Q: What is the target, and where is the binder meant to sit?

A: It is a putative free-standing acyl carrier protein. The site spans a helical surface and neighbouring loops, mixing charged, polar and nonpolar side chains.

Q: The target sequence is: MPSGNQGAAVSVDVLKQLLLDIGIAERTLTEIEPGTRLRADLGLSSVETTDLEIQLRERFGVRINLWDKADYTMEQLAAGIREMPR

The starting minibinder, 81 residues long, is: SLLKEAVDRLVETTQRMLLRTFRRPHRALRRIAEESGGPARRVAERGLRAIDEFQKGILPPLSRLQAEAAAIAEEERRRNN

This is the structural model for those sequences.
């Protein structure tokens, strides 16, 4: 049964690790906050966005549409993941 | 729903193909843009923008199609239950 729902199941730290795995520079990630935007603040390209979407699907089993908004924040990603089944 | 499954597979296959195609050249261009100045940086940035524009022509339309297919599948489930 899912036991990863203890408040911080999808924390900014988990998202930071995913961003490191897809190749975002470490110094870009030193100032991540809940309001940090993927494109405006972190500079994700569409390639990196695609990689992130695949990683979220493979690691958390969730499908989140990163192209339905102009620019997601870290908080919006965490919230969207909490609301997606599998 | 057969429709939703087919559209999901189309999107997933397309995403993986694009990532496989672009991941390495994109990473190389990003490194060049971060480490170089002048003309080399400008060319690398143009390459990154070209990749971005290419993917933006493909992925958002597919994402909308996927949302439509999901909505149709959900409506069918509601009517059948």
């Amino acid at each position: 049964m899912p036991s990863g729902n203890q408040g911080a199941a999808v924390s900014v730290d988990v998202l930071k690790q995913l961003l490191l795995d897809i190749g975002i520079a470490e110094r870009t990630l030193t100032e991540i906050e809940p309001g940090t935007r993927l494109r405006a603040d972190l500079g994700l390209s569409s390639v990196e966005t695609t990689d992130l979407e695949i990683q979220l699907r493979e690691r958390f089993g969730v499908r989140i549409n990163l192209w339905d908004k102009a620019d997601y924040t870290m908080e919006q990603l965490a919230a969207g993941i909490r609301e997606m089944p599998r | 729903s057969l429709l939703k499954e087919a559209v999901d597979r189309l999107v997933e296959t397309t995403q993986r193909m694009l990532l496989r195609t672009f991941r390495r050249p994109h990473r190389a261009l990003r490194r060049i843009a971060e480490e170089s100045g002048g003309p080399a940086r400008r060319v690398a940035e143009r390459g990154l923008r070209a990749i971005d524009e290419f993917q933006k022509g493909i992925l958002p339309p597919l994402s909308r199609l996927q949302a439509e297919a999901a909505a149709i599948a959900e409506e069918e489930r509601r009517r059948n239950n």

How are its variants judged?

A: All structures and outcomes here are computed, not measured. Each variant is compared with the reference, the best design so far. Mutations are always in the binder, which meets the target with two helices.

Q: What happens with phenylalanine 22 to serine, lysine 56 to arginine and leucine 59 to lysine?

A: Phe22 in helix 1 grazes target Val47. In helix 2, Lys56 grazes target Arg39 and Leu59 rests against target Trp67. The variant ranks far lower and cannot be placed reliably on the target. Losing nonpolar side chains may be responsible, but no single mutation can be blamed.

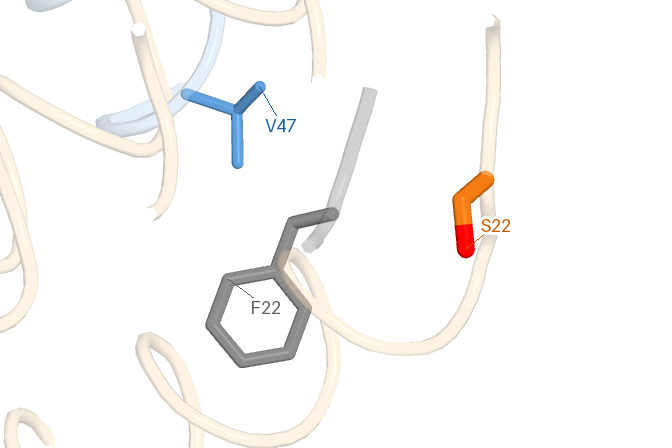
Phenylalanine 22 to serine near target Val47, overlaid on the reference pose, with the old side chain gray, the new one orange and target residues blue. Only one of the repeated predictions is pictured each time, with dashes for its possible hydrogen bonds; the description keeps to bonds found in a majority of the models.

Q: And arginine 16 to asparagine with leucine 59 to isoleucine?

A: Arg16 in helix 1 lies against target Ile54 and forms a salt bridge with Glu58, close to the like charge of Arg57. Leu59 touches target Trp67. The pair is predicted to be neutral and is not kept. Asn16 only brushes the target, while Ile59 preserves the tryptophan contact. Reduced repulsion may offset the lost salt bridge.

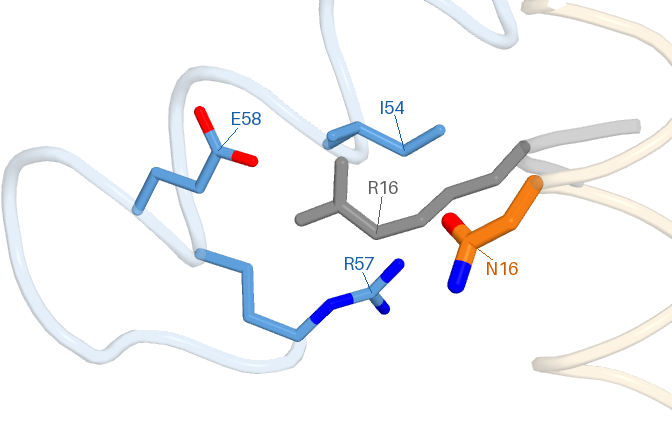
Arginine 16 to asparagine, with target Ile54, Arg57 and Glu58.

Q: What about glutamate 12 to valine?

A: Glu12 in helix 1 leans on target Arg57. The mutation is predicted to be tolerated, leaving the reference unchanged. Valine touches the same arginine, suggesting that this contact does not require a negative charge.

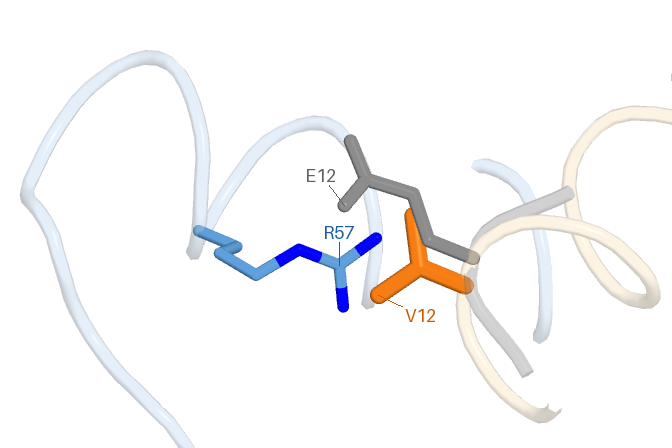
Glutamate 12 to valine, beside target Arg57.

Q: How does glutamine 55 to asparagine fare?

A: Gln55 in helix 2 hydrogen-bonds to target Ser46 and Thr50 and presses against Ser46 and Val47. The mutation is predicted to be beneficial, and this variant becomes the reference. Asn55 keeps only Ser46 as a partner, through hydrogen bonding and packing. The contacts alone do not explain the gain, though a shorter amide may fit more comfortably.

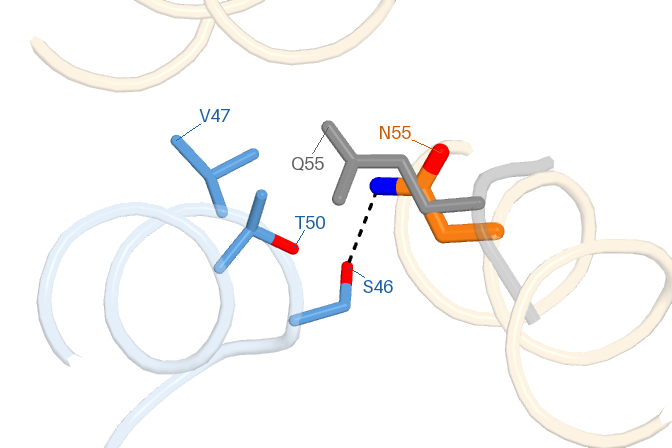
Glutamine 55 to asparagine, with target Ser46, Val47 and Thr50.

Q: What of aspartate 8 to glutamate, arginine 46 to glutamate and glutamine 66 to arginine?

A: Binder Asp8 and Arg46 have no steady partners, and Gln66 in helix 2 just reaches target Asn65. The variant ranks about level and is set aside. Arg66 forms a salt bridge with target Glu53 and a hydrogen bond with Asn65, yet these bring no net gain in this combination.

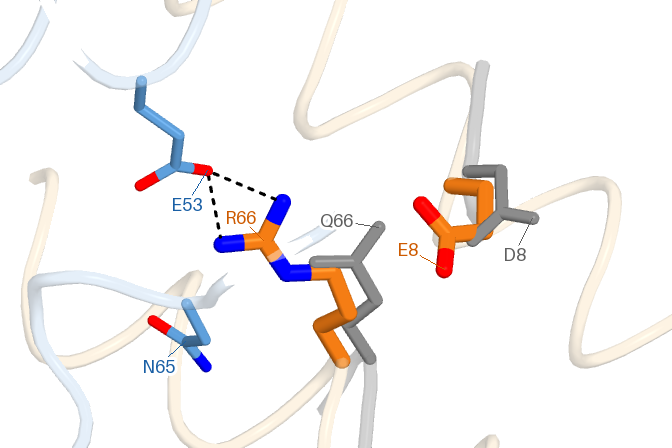
Glutamine 66 to arginine and aspartate 8 to glutamate, with target Glu53 and Asn65.

Q: And glutamate 12 to glutamine, leucine 19 to valine and arginine 30 to lysine?

A: Along helix 1, Glu12 touches target Arg57, Leu19 touches target Asp51, and Arg30 engages target Glu48 and the Gly43 backbone. Predicted binding is much the same, so the reference stays. Gln12 retains its contact, Val19 meets target Thr50, Asp51 and Ile54, and Lys30 keeps the salt bridge while moving its hydrogen bond to target Gly23. These similar side chains probably do similar jobs.

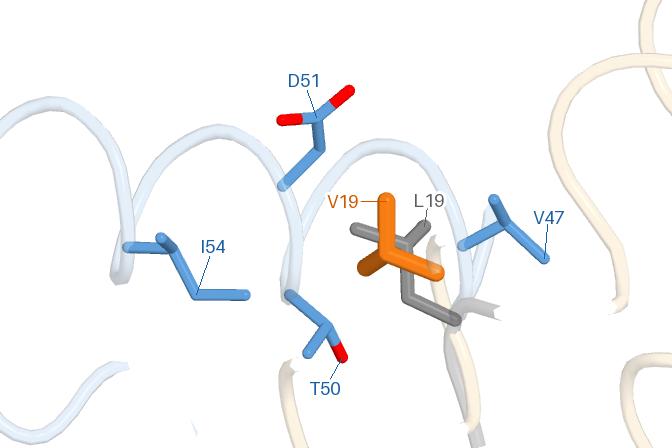
Leucine 19 to valine, with target Val47, Thr50, Asp51 and Ile54.

Q: What does serine 63 to methionine do alongside glutamine 66 to arginine?

A: Ser63 in helix 2 hydrogen-bonds to target Asn65, which Gln66 skims. The combination is predicted to be neutral and is not retained. Met63 lies against target Asn65 and Trp67, while Arg66 now sits by target Arg63. Added packing may be balanced by the lost hydrogen bond and the like charges.

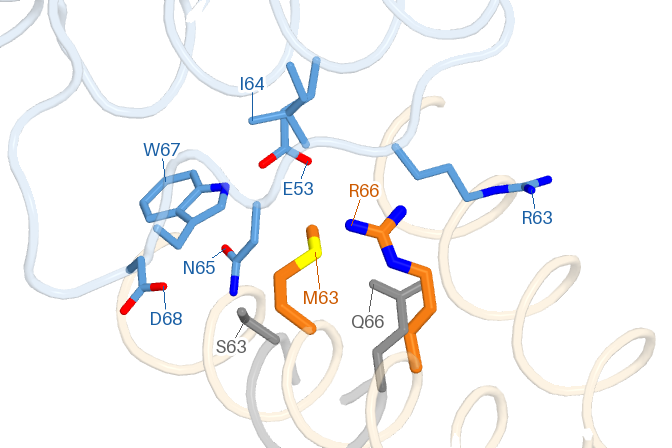
Serine 63 to methionine and glutamine 66 to arginine, near target Arg63, Asn65 and Trp67.

Q: How about arginine 16 to methionine?

A: Arg16 touches target Ile54 and pairs with Glu58, near Arg57. Methionine is expected neither to help nor to hurt, and the reference stands. It keeps just the Ile54 contact, again suggesting that this salt bridge is dispensable when the nearby repulsion goes too.

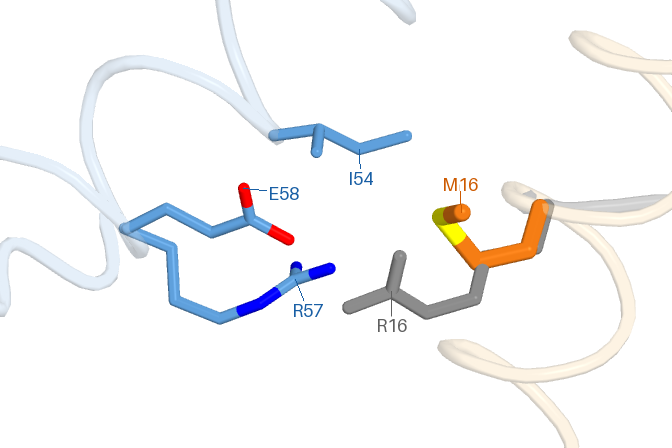
Arginine 16 to methionine, with target Ile54, Arg57 and Glu58.

Q: What follows from arginine 23 to glutamate, isoleucine 51 to alanine and aspartate 52 to threonine?

A: Arg23 in helix 1 forms a salt bridge with target Asp51. In helix 2, Ile51 lightly touches target Ser46 and Val47, and Asp52 hydrogen-bonds to that serine. The set is predicted to be severely damaging, and no dependable bound arrangement emerges. Glu23 would face another acid, a plausible cause, although the other mutations could contribute.

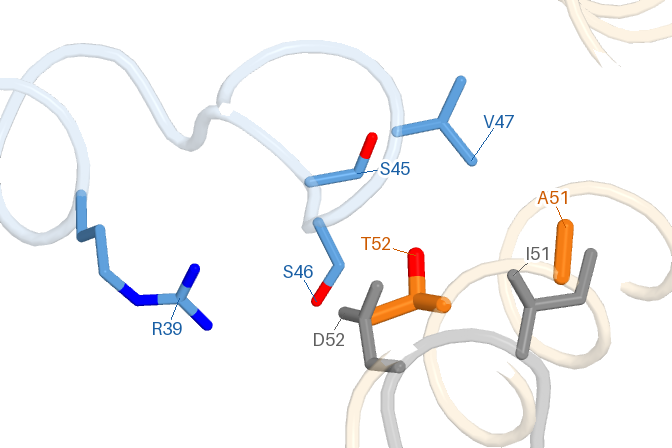
Aspartate 52 to threonine and isoleucine 51 to alanine, with target Arg39, Ser45, Ser46 and Val47.

Q: And arginine 46 to glutamate with serine 63 to methionine?

A: Binder Arg46 has no lasting contact, and Ser63 bonds to target Asn65. The ranking hardly moves, so neither is kept. Met63 again meets target Asn65 and Trp67, and binder Glu34 gains a salt bridge to target Arg27. Exchanging a hydrogen bond for packing seems an even trade here.

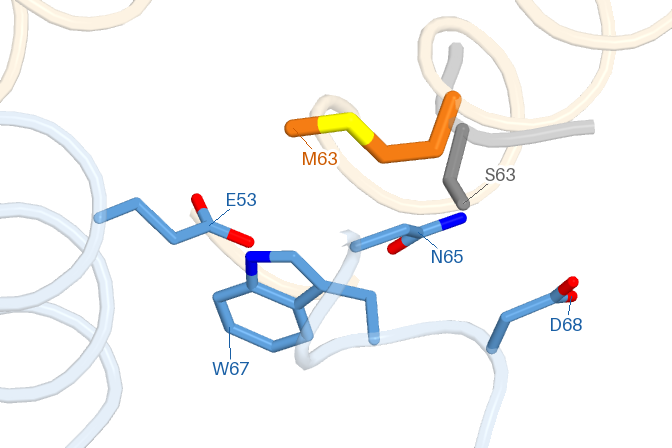
Serine 63 to methionine, near target Asn65 and Trp67.

Q: What about arginine 16 to tyrosine, aspartate 52 to glutamine and asparagine 55 to leucine?

A: Arg16 contacts target Ile54 and Glu58, while Asp52 and Asn55 hydrogen-bond to target Ser46. Predicted binding is weaker. Tyr16 keeps only the Ile54 contact, Gln52 still bonds to the serine, and Leu55 touches target Ser46 and Val47 without a hydrogen bond. The serine may prefer short polar partners, but the bulky tyrosine could also matter.

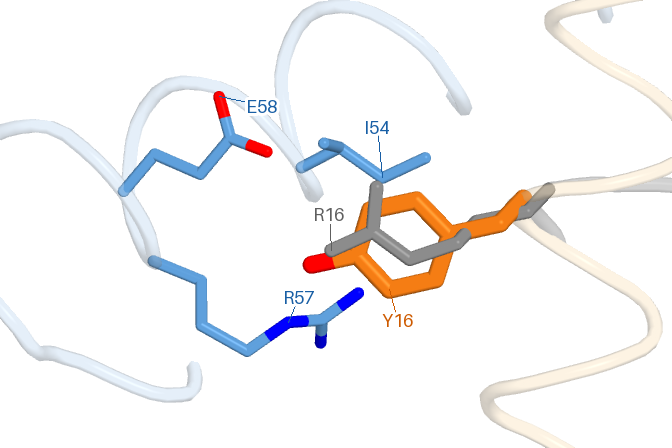
Arginine 16 to tyrosine, with target Ile54, Arg57 and Glu58.

Q: How does glutamate 34 to aspartate compare?

A: Glu34 in helix 1 has no consistent partner in the reference. The mutation is predicted to be tolerated but is not adopted. Asp34 also finds no partner, which probably explains the indifference.

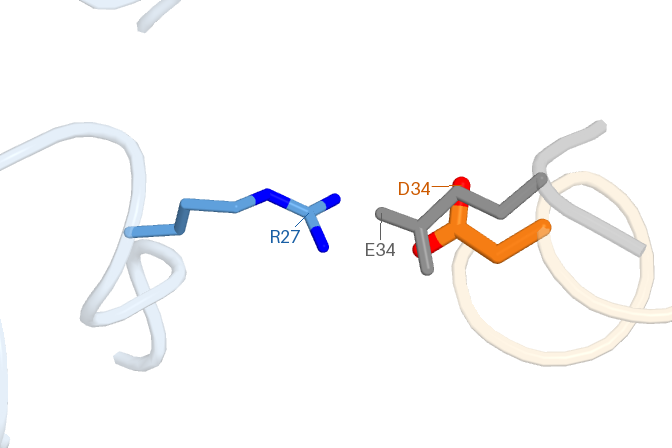
Glutamate 34 to aspartate, with target Arg27.

Q: What happens with proline 60 to aspartate, serine 63 to methionine and asparagine 80 to histidine?

A: In helix 2, Pro60 rests on target Trp67, Ser63 bonds to target Asn65, and Asn80 makes no steady contact. This variant ranks higher and becomes the reference. Asp60 hydrogen-bonds to the tryptophan, Met63 packs against it, and His80 stays free. Removing proline may also favor the helix. Met63 appears in neutral variants too, so it cannot simply take the credit.

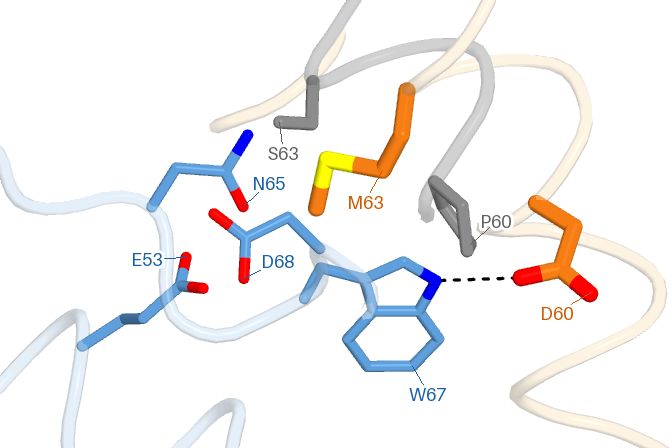
Serine 63 to methionine and proline 60 to aspartate, near target Asn65 and Trp67.

Q: And leucine 19 to phenylalanine?

A: In this reference, Leu19 nestles among target Thr50, Asp51 and Ile54. The mutation is predicted to be strongly deleterious. Phe19 additionally reaches target Val47, but the salt bridges from binder Arg16 to target Glu58 and from binder Arg23 to target Asp51 disappear. Since the smaller valine is tolerated in an earlier combination, the ring is probably too bulky, disturbing its neighbours.

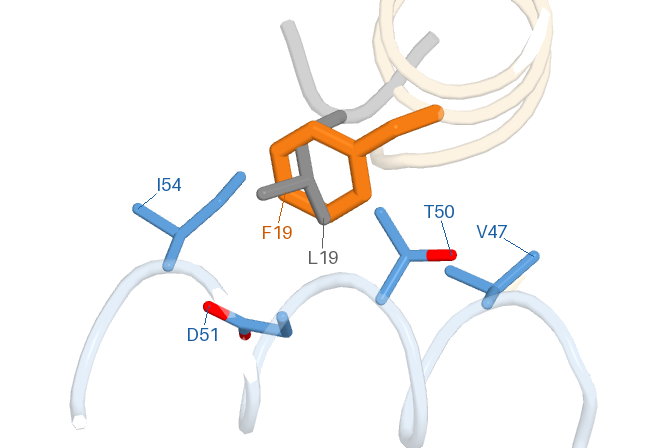
Leucine 19 to phenylalanine, with target Val47, Thr50, Asp51 and Ile54.

Q: What does aspartate 8 to glutamate do alone?

A: Asp8 in helix 1 lacks a steady partner. The change is predicted to be neutral and is left out. Glu8 finds no partner either, so the extra length apparently adds nothing.

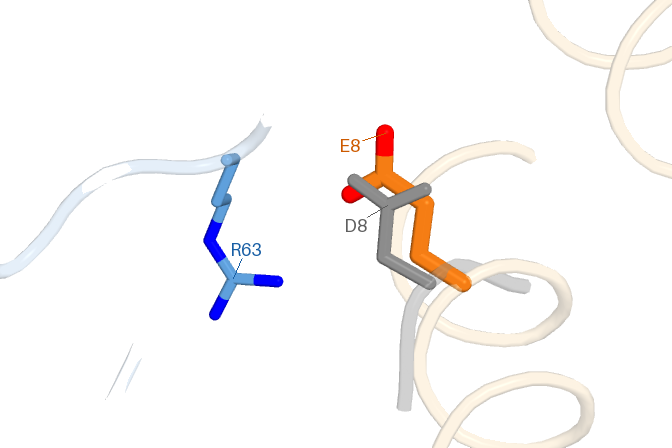
Aspartate 8 to glutamate, with target Arg63.

Q: How about arginine 27 to leucine with glutamine 66 to arginine?

A: Binder Arg27 in helix 1 hydrogen-bonds to the backbone of target Asp21 and Ile22, while Gln66 now has no stable contact. The pair is predicted to be advantageous and gives a new reference. Leu27 settles against target Gly23. Arg66 pairs with target Glu53 and bonds to Asn65, despite nearby Arg57, while binder Asp60 loses its bond to the tryptophan. Because earlier variants with Arg66 are neutral, the gain may come from the leucine or from the arginine's new setting.

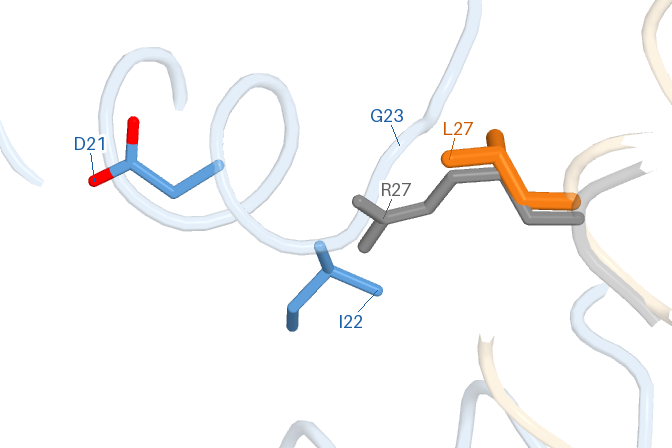
Arginine 27 to leucine, with target Asp21, Ile22 and Gly23.

Q: And aspartate 8 to glutamate on this reference?

A: Asp8 still has no regular partner. Predicted binding is essentially unchanged, and the reference holds. Glu8 now forms a salt bridge with target Arg63, but an ion pair at the rim may be worth little in competition with water.

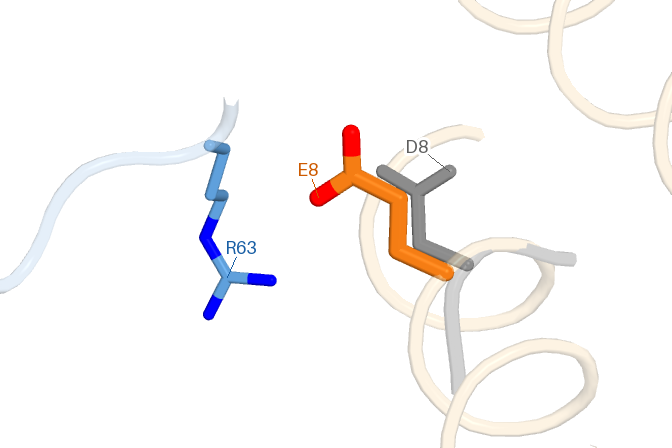
Aspartate 8 to glutamate, shown with target Arg63.

Q: Which design ranks highest overall?

A: The one combining glutamine 55 to asparagine, proline 60 to aspartate, serine 63 to methionine, asparagine 80 to histidine, arginine 27 to leucine and glutamine 66 to arginine. It ranks far higher than the start, with a confidently predicted interface.

Its sequence is: SLLKEAVDRLVETTQRMLLRTFRRPHLALRRIAEESGGPARRVAERGLRAIDEFNKGILDPLMRLRAEAAAIAEEERRRHN

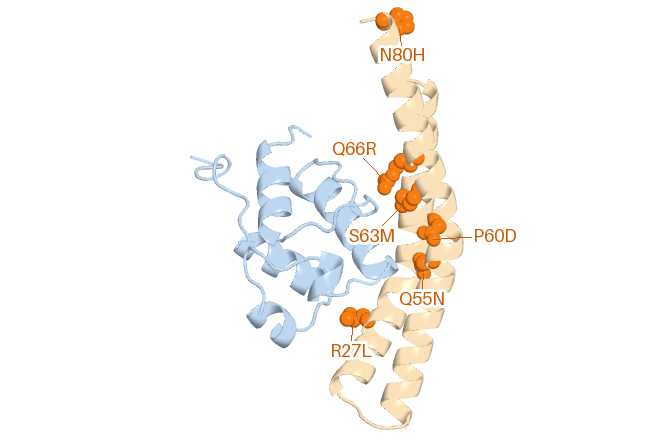
The final complex, with the target pale blue, the binder pale orange and side chains that differ from the start as orange spheres.

Q: So what does this target want from a binder?

A: On helix 1, the predictions favor a modest aliphatic side chain at position 19, against target Thr50, Asp51 and Ile54, with positive charges at 23 and 30 facing target Asp51 and Glu48. Leucine at 27 suits target Gly23. Binder Gln15 and His26 supply hydrogen bonds, though neither is varied, while positions 8, 12, 16 and 34 allow some latitude.

On helix 2, they favor short polar residues near target Ser46, with aspartate at 52 and, most clearly, asparagine at 55. Nonpolar side chains at 59 and 63 cover target Trp67, aspartate replaces proline at 60, and arginine at 66 reaches target Glu53, although the choices at 27, 60, 63 and 66 are supported only in combination.

The predictions argue directly against phenylalanine at 19. Less certainly, because the mutations come in groups, they warn against an acid at 23, polar replacements at 22 and 59, and giving up the short polar pair at 52 and 55.